# A nanobody against pyruvate synthase, round by round

The surface this nanobody covers is a compact patch on pyruvate synthase from a Candidatus Aenigmatarchaeota archaeon: a short helix, a nearby strand and the loops around them. Aromatic and aliphatic side chains lie there among lysines, an arginine and exposed backbone groups. The structures and binding outcomes described here are all computed predictions, not experimental measurements.

The target sequence, possibly a single domain of the enzyme: MKTDADIRYEEKKDMKNQELEKTANWRVFIPKIDLKRCNKNYRCFVVCPHDAVDIKKDGFPAIDASKCTGCLICLRECEPAAISEERE

The starting nanobody: QVQLQESGGGLVQAGGSLRLSCAASGSYSSKYLMTWYRQAPGKQREWVATMFNYGQIVYASSVEGRFTLSRDNAKNTVYLQMNSLKPEDTAVYYCNLPTRYNNYWGQGTQVTVSS

This is the structural model for those sequences.
């Protein structure tokens, strides 16, 4: 099995066929939502360019790591400052 | 630009019902939602319920089962049907429509529930 990790290890054999999947794996930061501070104003949902914010049944947002690129726009737009960055 | 107008507030006895309306005018992106908040005197604004453009509806636990959101297909009007009202529901109710670029609020409508 050839992955981006294998390419870096063994040098570039499979890099091209894994590039789309690699974007999520190279994310440096992932946003984390502090549910105690979240006031459900949903700016994070509205502003996310990759639709990576799902809404749970209780109304709290949750980050879909498979879609999130780590751009942190949701962090910048969150009025109550309920979103922080976490290093992956 | 979007304008929001709430209506339907008033004075009602505990156990009674009211229907609030939020009429939106103007144009906005297809990725939107409409939310009701409420604020009682001296308290922080409290989330009540949200309807997402794709049809998901979520309610605060304090109102679930008593309040119902619906949308009028006549256009851009969201209703909050409030049943089994309690004095604790007394507040100014605001509708809100955040977009990618702006955050629109109505002027609010007063709901007063007497015991």
């Amino acid at each position: 099995m050839k992955t981006d990790a294998d390419i870096r290890y063994e040098e570039k054999k499979d890099m091209k066929n894994q590039e789309l999947e690699k974007t999520a794996n190279w994310r440096v930061f992932i946003p984390k939502i502090d549910l105690k501070r979240c006031n459900k104003n949903y700016r994070c949902f509205v502003v996310c360019p990759h639709d990576a914010v799902d809404i749970k049944k209780d109304g709290f947002p949750a980050i879909d790591a498979s879609k999130c690129t780590g751009c942190l726009i949701c962090l910048r737009e969150c009025e109550p400052a309920a979103i922080s960055e976490e290093r992956e | 630009q979007v304008q929001l107008q709430e209506s339907g507030g008033g004075l009602v006895q505990a156990g009674g019902s009211l229907r609030l309306s939020c009429a939106a005018s103007g144009s906005y992106s297809s990725k939107y939602l409409m939310t009701w908040y409420r604020q009682a005197p001296g308290k922080q604004r409290e989330w009540v319920a949200t309807m997402f453009n794709y049809g998901q509806i979520v309610y605060a636990s304090s109102v679930e089962g008593r309040f119902t959101l619906s949308r009028d297909n006549a256009k851009n009007t969201v209703y909050l049907q409030m049943n089994s009202l309690k004095p604790e529901d007394t507040a100014v109710y605001y509708c809100n429509l955040p977009t990618r670029y702006n955050n629109y609020w109505g002027q609010g409508t007063q709901v007063t529930v007497s015991s």

Residues are numbered sequentially along each chain, not by an antibody scheme. Substitutions are always in the binder, whose three variable loops are CDR1, CDR2 and CDR3. Each round modifies the best design so far and is compared with it.

At the outset, binder Leu33, Thr50, Phe52, Tyr54 and Pro98 together cover target Tyr42, Phe45 and Val46. Framework residues Tyr37 and Trp47 of the binder meet target Lys40.

## Round 1

Q: What does Gln56Pro, in CDR2, do to the starting design?

A: It is expected to reduce affinity. Gln56 hydrogen-bonds to the backbone of target Ile55, a strand residue that proline only grazes. Proline cannot donate a hydrogen bond, and its ring may also reshape the loop, since binder Tyr54 loses its packing on target Phe45. The starting design stays.

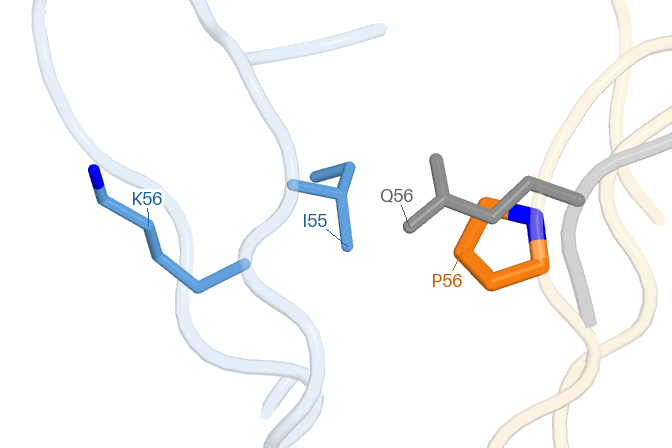
Gln56Pro beside target Ile55 and Lys56, with the old side chain gray, the new one orange and target residues blue. Here and below, any dashes link polar atoms that lie close in one sampled model; the text counts only contacts that most of the models share.

## Round 2

Q: How does Pro98Leu, in CDR3, fare?

A: This substitution is expected to enhance affinity and is carried forward. Proline rests against target Val46, while the longer leucine reaches both Val46 and Arg43. Binder Gln56 also gains packing on target Ile55 and a hydrogen bond to the Lys56 backbone.

In exchange, binder Leu33 leaves target Phe45, and binder Tyr37 and Thr99 lose hydrogen bonds to target Lys40 and Arg43, respectively. Fuller nonpolar coverage of the helix plausibly outweighs these losses.

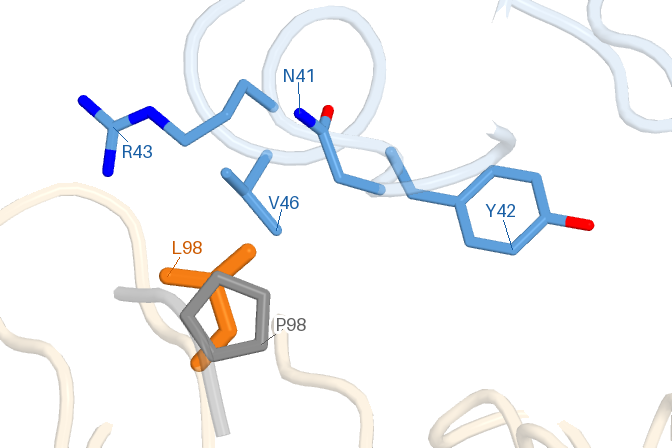
Pro98Leu with target Asn41, Tyr42, Arg43 and Val46.

## Round 3

Q: What follows from Tyr32Lys/Tyr101Ile/Asn103Asp, across CDR1 and CDR3?

A: The trio is expected to reduce affinity sharply. Lys32 gives up tyrosine's light touch on target Phe45, and position 101 makes no lasting contact either way. Binder Lys31 loses a hydrogen bond to the backbone of target Cys48. Asp103 forms a salt bridge with target Arg43 and binder Leu33 regains target Phe45, but these additions do not rescue the variant.

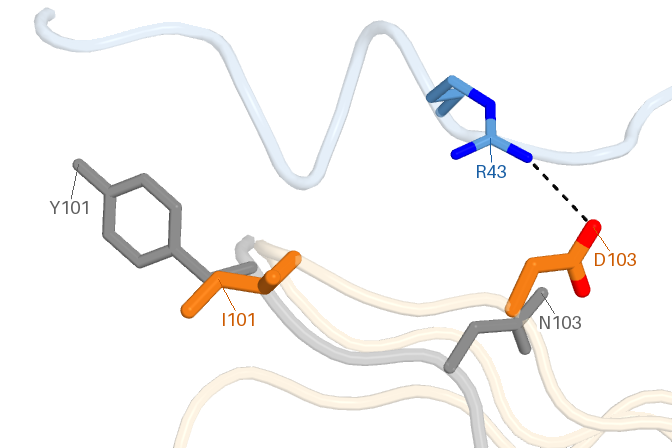
Asn103Asp and Tyr101Ile, shown with target Arg43.

## Round 4

Q: What is the effect of Tyr32Ser alone, in CDR1?

A: It is expected to reduce affinity by a wide margin. Tyr32 only brushes target Phe45, and serine has no steady contact. So small a difference hardly explains the drop. In this design, the ring may help support the shape of CDR1.

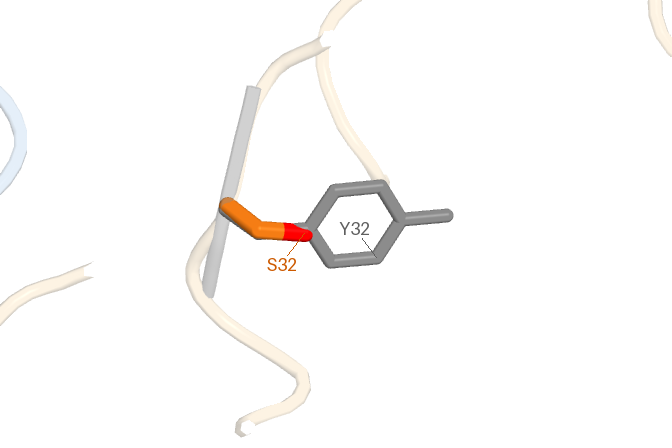
Tyr32Ser, with no target residue close enough to draw.

## Round 5

Q: How does the binder respond to Asn53Asp, in CDR2?

A: Predicted affinity is essentially unchanged. Asparagine and aspartate are similar in shape, and both merely skim target Phe45, so the new charge probably remains exposed to water. The Pro98Leu design is still the best design so far.

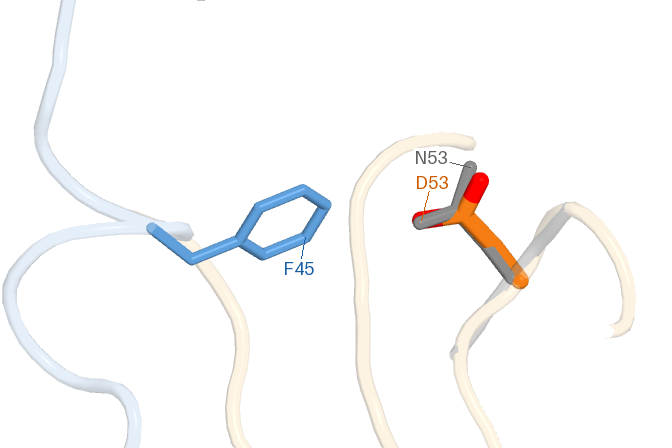
Asn53Asp near target Phe45, with the old binder laid onto the new pose.

## Round 6

Q: What comes of Tyr32Lys/Arg100Ser/Tyr101Ile, in CDR1 and CDR3?

A: Together they are expected to reduce affinity greatly. Arg100 packs against target Val47, whereas the short serine scarcely reaches Val46 or Val47. Neither Lys32 nor Ile101 holds a contact.

Binder Leu33 and Leu98 pick up target Phe45 and Tyr42, respectively, but CDR2 loosens: Tyr54 leaves target Phe45, and Gln56 loses its packing on target Ile55 and its bond to Lys56. No single substitution can be blamed.

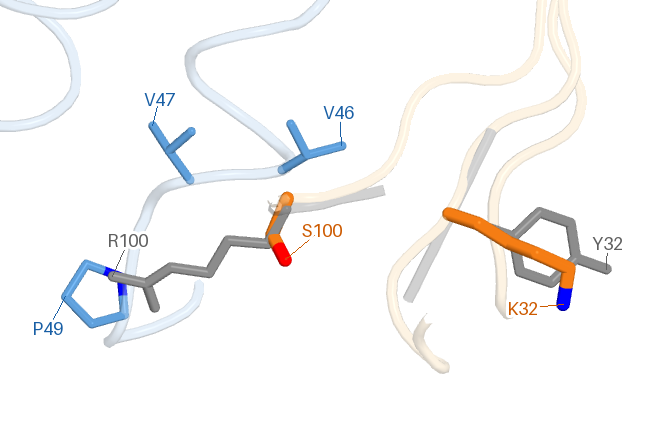
Arg100Ser and Tyr32Lys with target Val46, Val47 and Pro49.

## Round 7

Q: Where does Leu33Ala/Tyr101Ile, in CDR1 and CDR3, leave the design?

A: The pair is expected to enhance affinity, and both substitutions are kept. Leu33 packs against target Tyr42 and Val46, which alanine barely reaches. Position 101 stays off the target, and binder Gln56 loses its hydrogen bond to target Lys56.

These contacts do not explain the gain. A smaller residue at 33 might relieve crowding near binder Leu98, but neither substitution is tested alone.

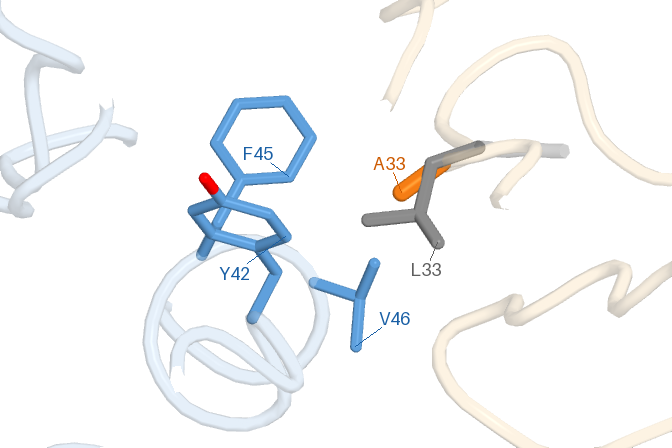
Leu33Ala with target Tyr42, Phe45 and Val46.

## Round 8

Q: What happens with Lys31Glu/Phe52Glu/Tyr54Lys, in CDR1 and CDR2?

A: This set is expected to reduce affinity severely, and the model cannot place the binder with confidence. In the best design so far, Lys31 forms a salt bridge with target Asp51, hydrogen-bonds to the Phe45 and Cys48 backbones, and packs on Phe45 and Val46. Glutamate could repel Asp51.

Binder Phe52 covers target Tyr42, Phe45 and Ile55, with binder Tyr54 also on Phe45. Replacing both rings with charges probably suits this nonpolar surface poorly.

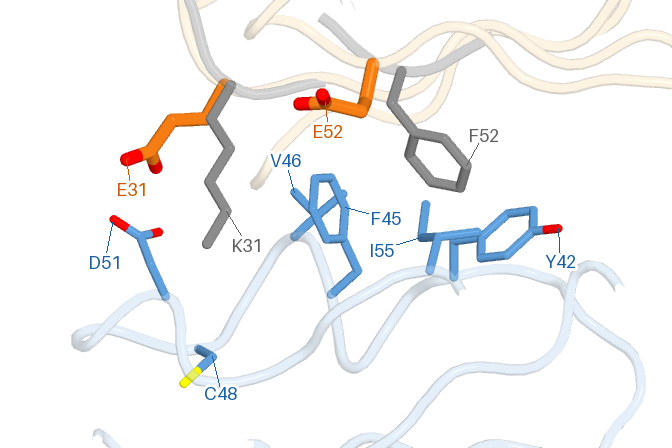
Lys31Glu and Phe52Glu with target Tyr42, Phe45, Val46, Cys48, Asp51 and Ile55.

## Round 9

Q: How does Tyr32Lys/Asn53Asp/Arg100Ser, touching all three loops, compare?

A: It is expected to reduce affinity substantially. Positions 32 and 53 keep their glancing contacts with the target helix. The clearest change is at binder Arg100, whose backbone hydrogen bond to target Arg43 and packing on Val46 give way to faint contacts from serine. That loss may contribute, although it is not isolated here.

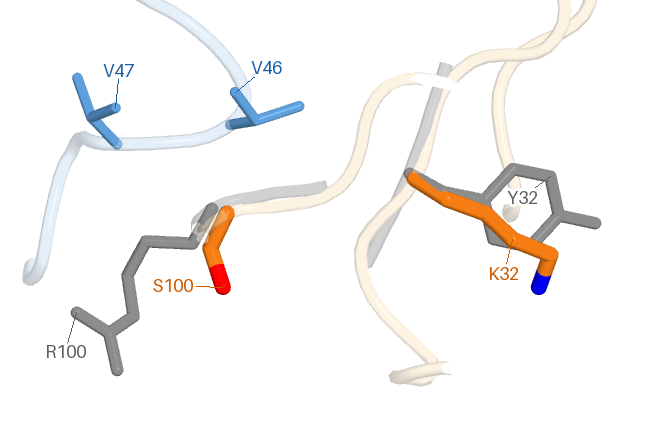
Arg100Ser and Tyr32Lys beside target Val46 and Val47.

## Round 10

Q: And Tyr32Lys/Met34Glu/Asn53Asp, in CDR1 and CDR2?

A: This combination is expected to enhance affinity and becomes the best design so far. Lys32 now packs against target Val46, presumably through its hydrocarbon stem. Asp53 still skims target Phe45, and position 34 has no steady contact before or after.

The binder seems to settle differently. Its Tyr37 regains the hydrogen bond to the backbone of target Lys40, Trp47 reaches target Gly59, and Leu98 reaches target Tyr42, while binder Lys31 releases target Phe45 and Val46. Compared with round 9, this variant keeps Arg100 and adds Glu34, so the value of Lys32 and Asp53 appears to depend on their company.

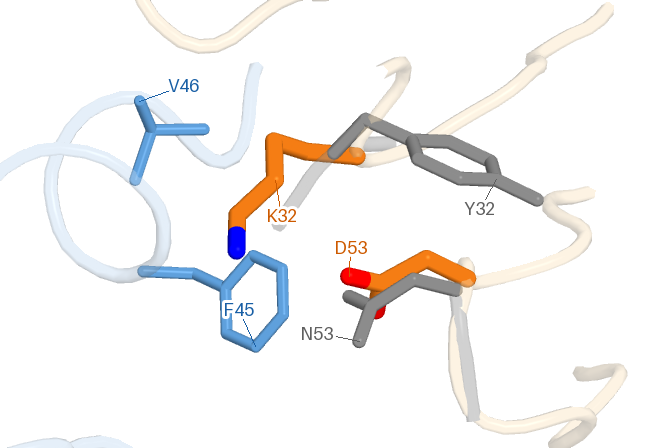
Tyr32Lys and Asn53Asp with target Phe45 and Val46.

## Round 11

Q: What does Thr50Leu/Asp53Gly/Leu98His do, in CDR2 and CDR3?

A: The substitutions are expected to reduce affinity markedly. Leu50 adds target Ile55 to threonine's contact with Tyr42, and Gly53 remains peripheral. His98 keeps target Val46 but trades Tyr42 for Arg43 and Asn41, hydrogen-bonding to the latter's backbone.

Binder Trp47 gains target Tyr42, yet three contacts disappear: binder Lys32 on target Val46, binder Tyr54 on target Phe45, and the bond from binder Gln56 to target Ile55. The new contacts may come at the cost of the wider fit.

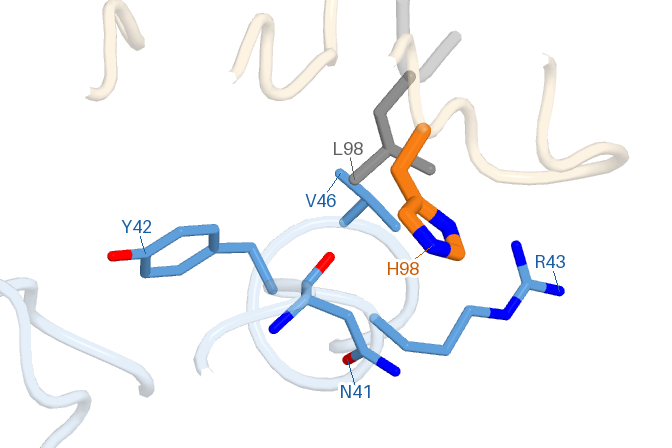
Leu98His with target Asn41, Tyr42, Arg43 and Val46.

## Round 12

Q: What is the result of Lys32Arg/Tyr54Val/Thr99Val, one in each loop?

A: The variant is expected to reduce affinity steeply, and no reliable binding arrangement emerges. Beforehand, Lys32 lies against target Val46, Thr99 grazes it, and Tyr54 covers target Phe45. Valine offers much less surface than an aromatic ring, a plausible cause, though the other two substitutions may share the responsibility.

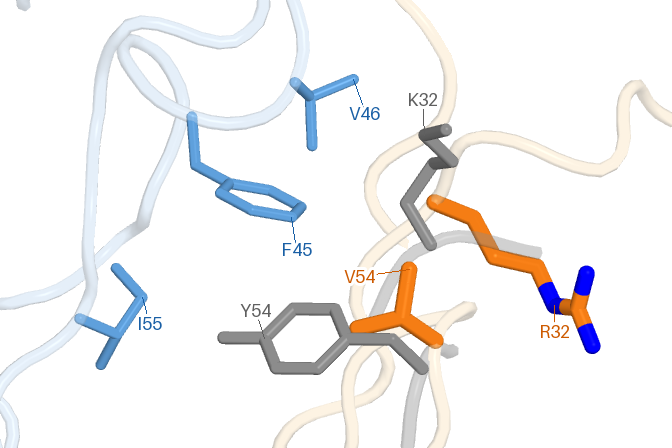
Lys32Arg and Tyr54Val with target Phe45, Val46 and Ile55.

## Round 13

Q: How does Lys31Arg/Asn103Asp, in CDR1 and CDR3, perform?

A: No appreciable change in affinity is expected. Position 31 is by now clear of the target, and arginine preserves its charge. Position 103 also lacks a steady partner. Binder Lys32 adds packing on target Phe45 without evident benefit, and the round 10 design stays.

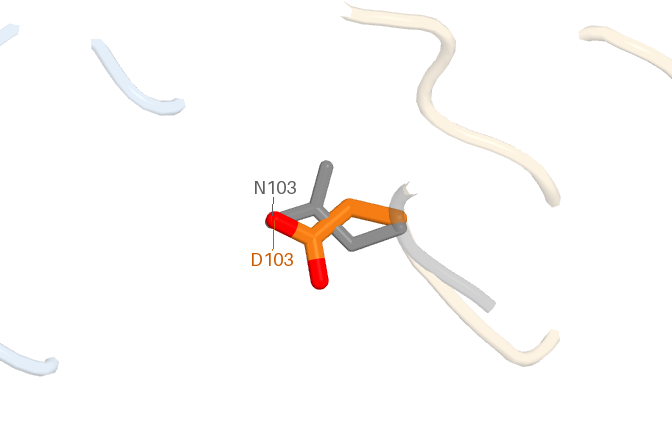
Asn103Asp, with no target residue near enough to show.

## Round 14

Q: What about Thr50His/Leu98Ile, in CDR2 and CDR3?

A: These two are expected to reduce affinity drastically, leaving the binder's position uncertain. Thr50 and Leu98 both pack against target Tyr42, and Leu98 also meets Val46. Histidine is bulkier than threonine, and isoleucine branches closer to the backbone than leucine, so either could spoil a close fit.

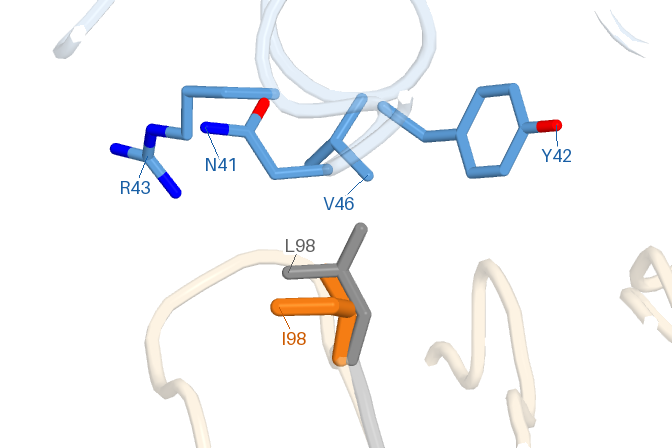
Leu98Ile near target Asn41, Tyr42, Arg43 and Val46, with the variant laid onto the earlier design's pose.

## Round 15

Q: What does Arg100Ser, in CDR3, do by itself?

A: Expected affinity stays about level, and the substitution is not adopted. In this design Arg100 only brushes target Arg43 and Val46, and serine still brushes Val46, so there seems little to lose. Arg100 is more engaged in the designs used for rounds 6 and 9, so this tolerance need not apply to them.

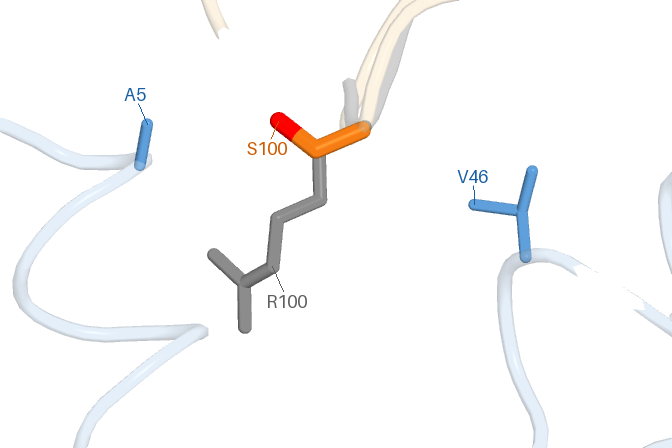
Arg100Ser near target Ala5 and Val46, with the old binder laid onto the new pose.

## Round 16

Q: What is the verdict on Phe52Leu/Gln56Glu/Thr99Tyr, in CDR2 and CDR3?

A: They are expected to reduce affinity heavily, with no dependable model of the complex. Leucine may be too small to span target Tyr42, Phe45 and Ile55 as Phe52 does. Glutamate lacks the amide donor with which Gln56 probably binds the backbone of target Ile55. Tyr99 also adds bulk where threonine just touches target Val46. These effects cannot be separated.

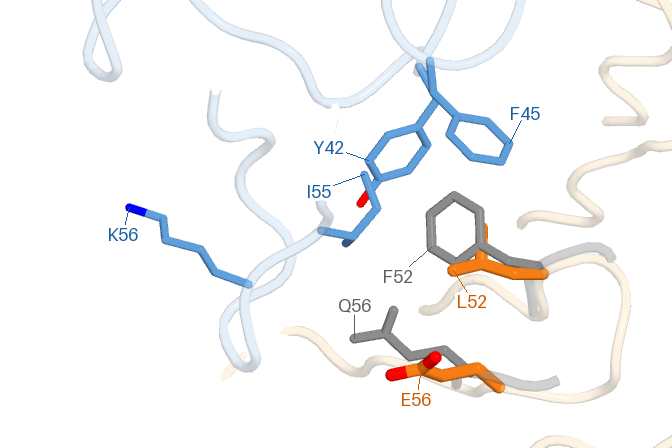
Phe52Leu and Gln56Glu near target Tyr42, Phe45, Ile55 and Lys56, with the variant laid onto the earlier design's pose.

## Round 17

Q: How does Thr35Leu/Tyr54Pro/Leu98Phe, spread over the three loops, turn out?

A: This trio is expected to reduce affinity considerably, and its placement on the target is unresolved. Thr35 lies just within reach of target Tyr42, where Leu98 also packs, so enlarging both could crowd that ring. Proline at 54 removes the aromatic partner of target Phe45 and may distort CDR2.

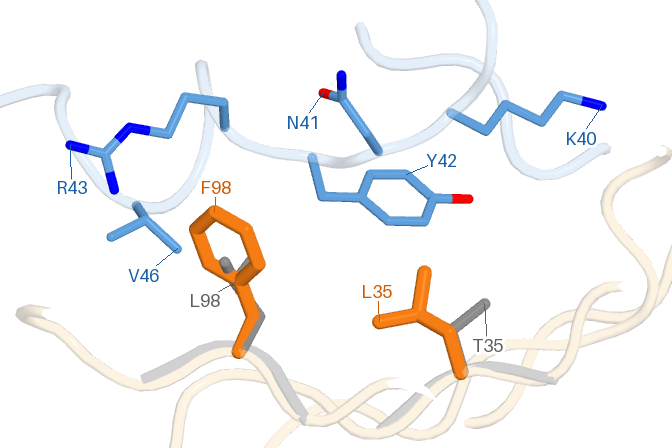
Leu98Phe and Thr35Leu near target Lys40, Asn41, Tyr42, Arg43 and Val46, with the variant laid onto the earlier design's pose.

## Round 18

Q: What is the effect of Asn103Asp alone, in CDR3?

A: Affinity is predicted to remain much the same. Neither side chain holds a target contact, and the salt bridge to target Arg43 from round 3 does not recur. The substitution is left out.

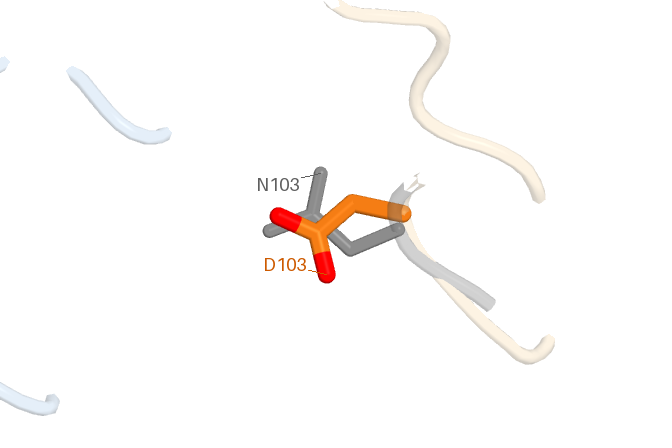
Asn103Asp, with the old binder laid onto the new pose and no target residue close enough to draw.

## The best design overall

The round 10 design finishes on top, carrying Tyr32Lys/Leu33Ala/Met34Glu/Asn53Asp/Pro98Leu/Tyr101Ile. Its interface is modelled with confidence, and these substitutions together are expected to enhance affinity greatly over the start.

Its sequence: QVQLQESGGGLVQAGGSLRLSCAASGSYSSKKAETWYRQAPGKQREWVATMFDYGQIVYASSVEGRFTLSRDNAKNTVYLQMNSLKPEDTAVYYCNLLTRINNYWGQGTQVTVSS

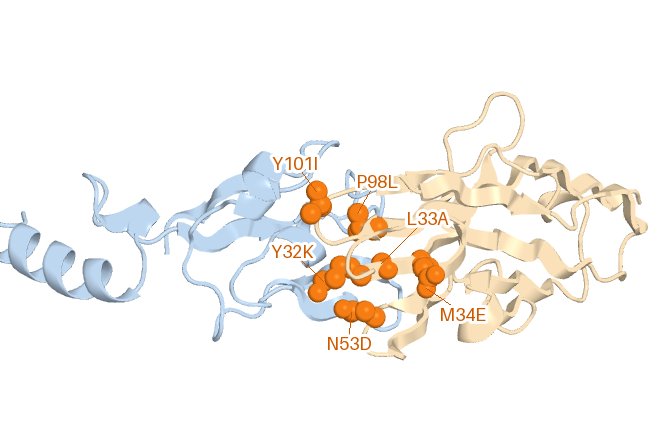
The final complex, with the target pale blue, the binder pale orange and side chains that differ from the start as orange spheres.

## What this target wants from a binder

The predictions favor close, mostly nonpolar coverage of target Tyr42, Phe45, Val46 and Ile55. Binder Phe52 spans Tyr42, Phe45 and Ile55, while binder Tyr54 adds a second ring against Phe45. Leucine at binder position 98, the only substitution to help on its own, covers target Tyr42 and Val46. Beside these, the compact binder Thr50 meets target Tyr42, and the long stem of binder Lys32 meets target Val46.

Around that core, the models favor hydrogen bonds to the target backbone, from binder Gln56 to Ile55 and from binder Tyr37 to Lys40. Binder Trp47 packs against target Lys40 and Gly59, and binder Val58 against target Ile55, Lys57 and Gly59. Ala33 and Glu34 in the binder belong to favorable combinations, but neither earns individual credit.

The predictions argue against proline at binder position 56 and, in the early design where it is tried, serine at 32. Variants that remove the rings at 52 or 54, enlarge Thr50 or replace Leu98 all fare badly, though each carries other substitutions too. Single charge changes at peripheral binder positions 53, 100 and 103 make little difference, so the predictions favor preserving the fit around the helix over adding charges at its edge.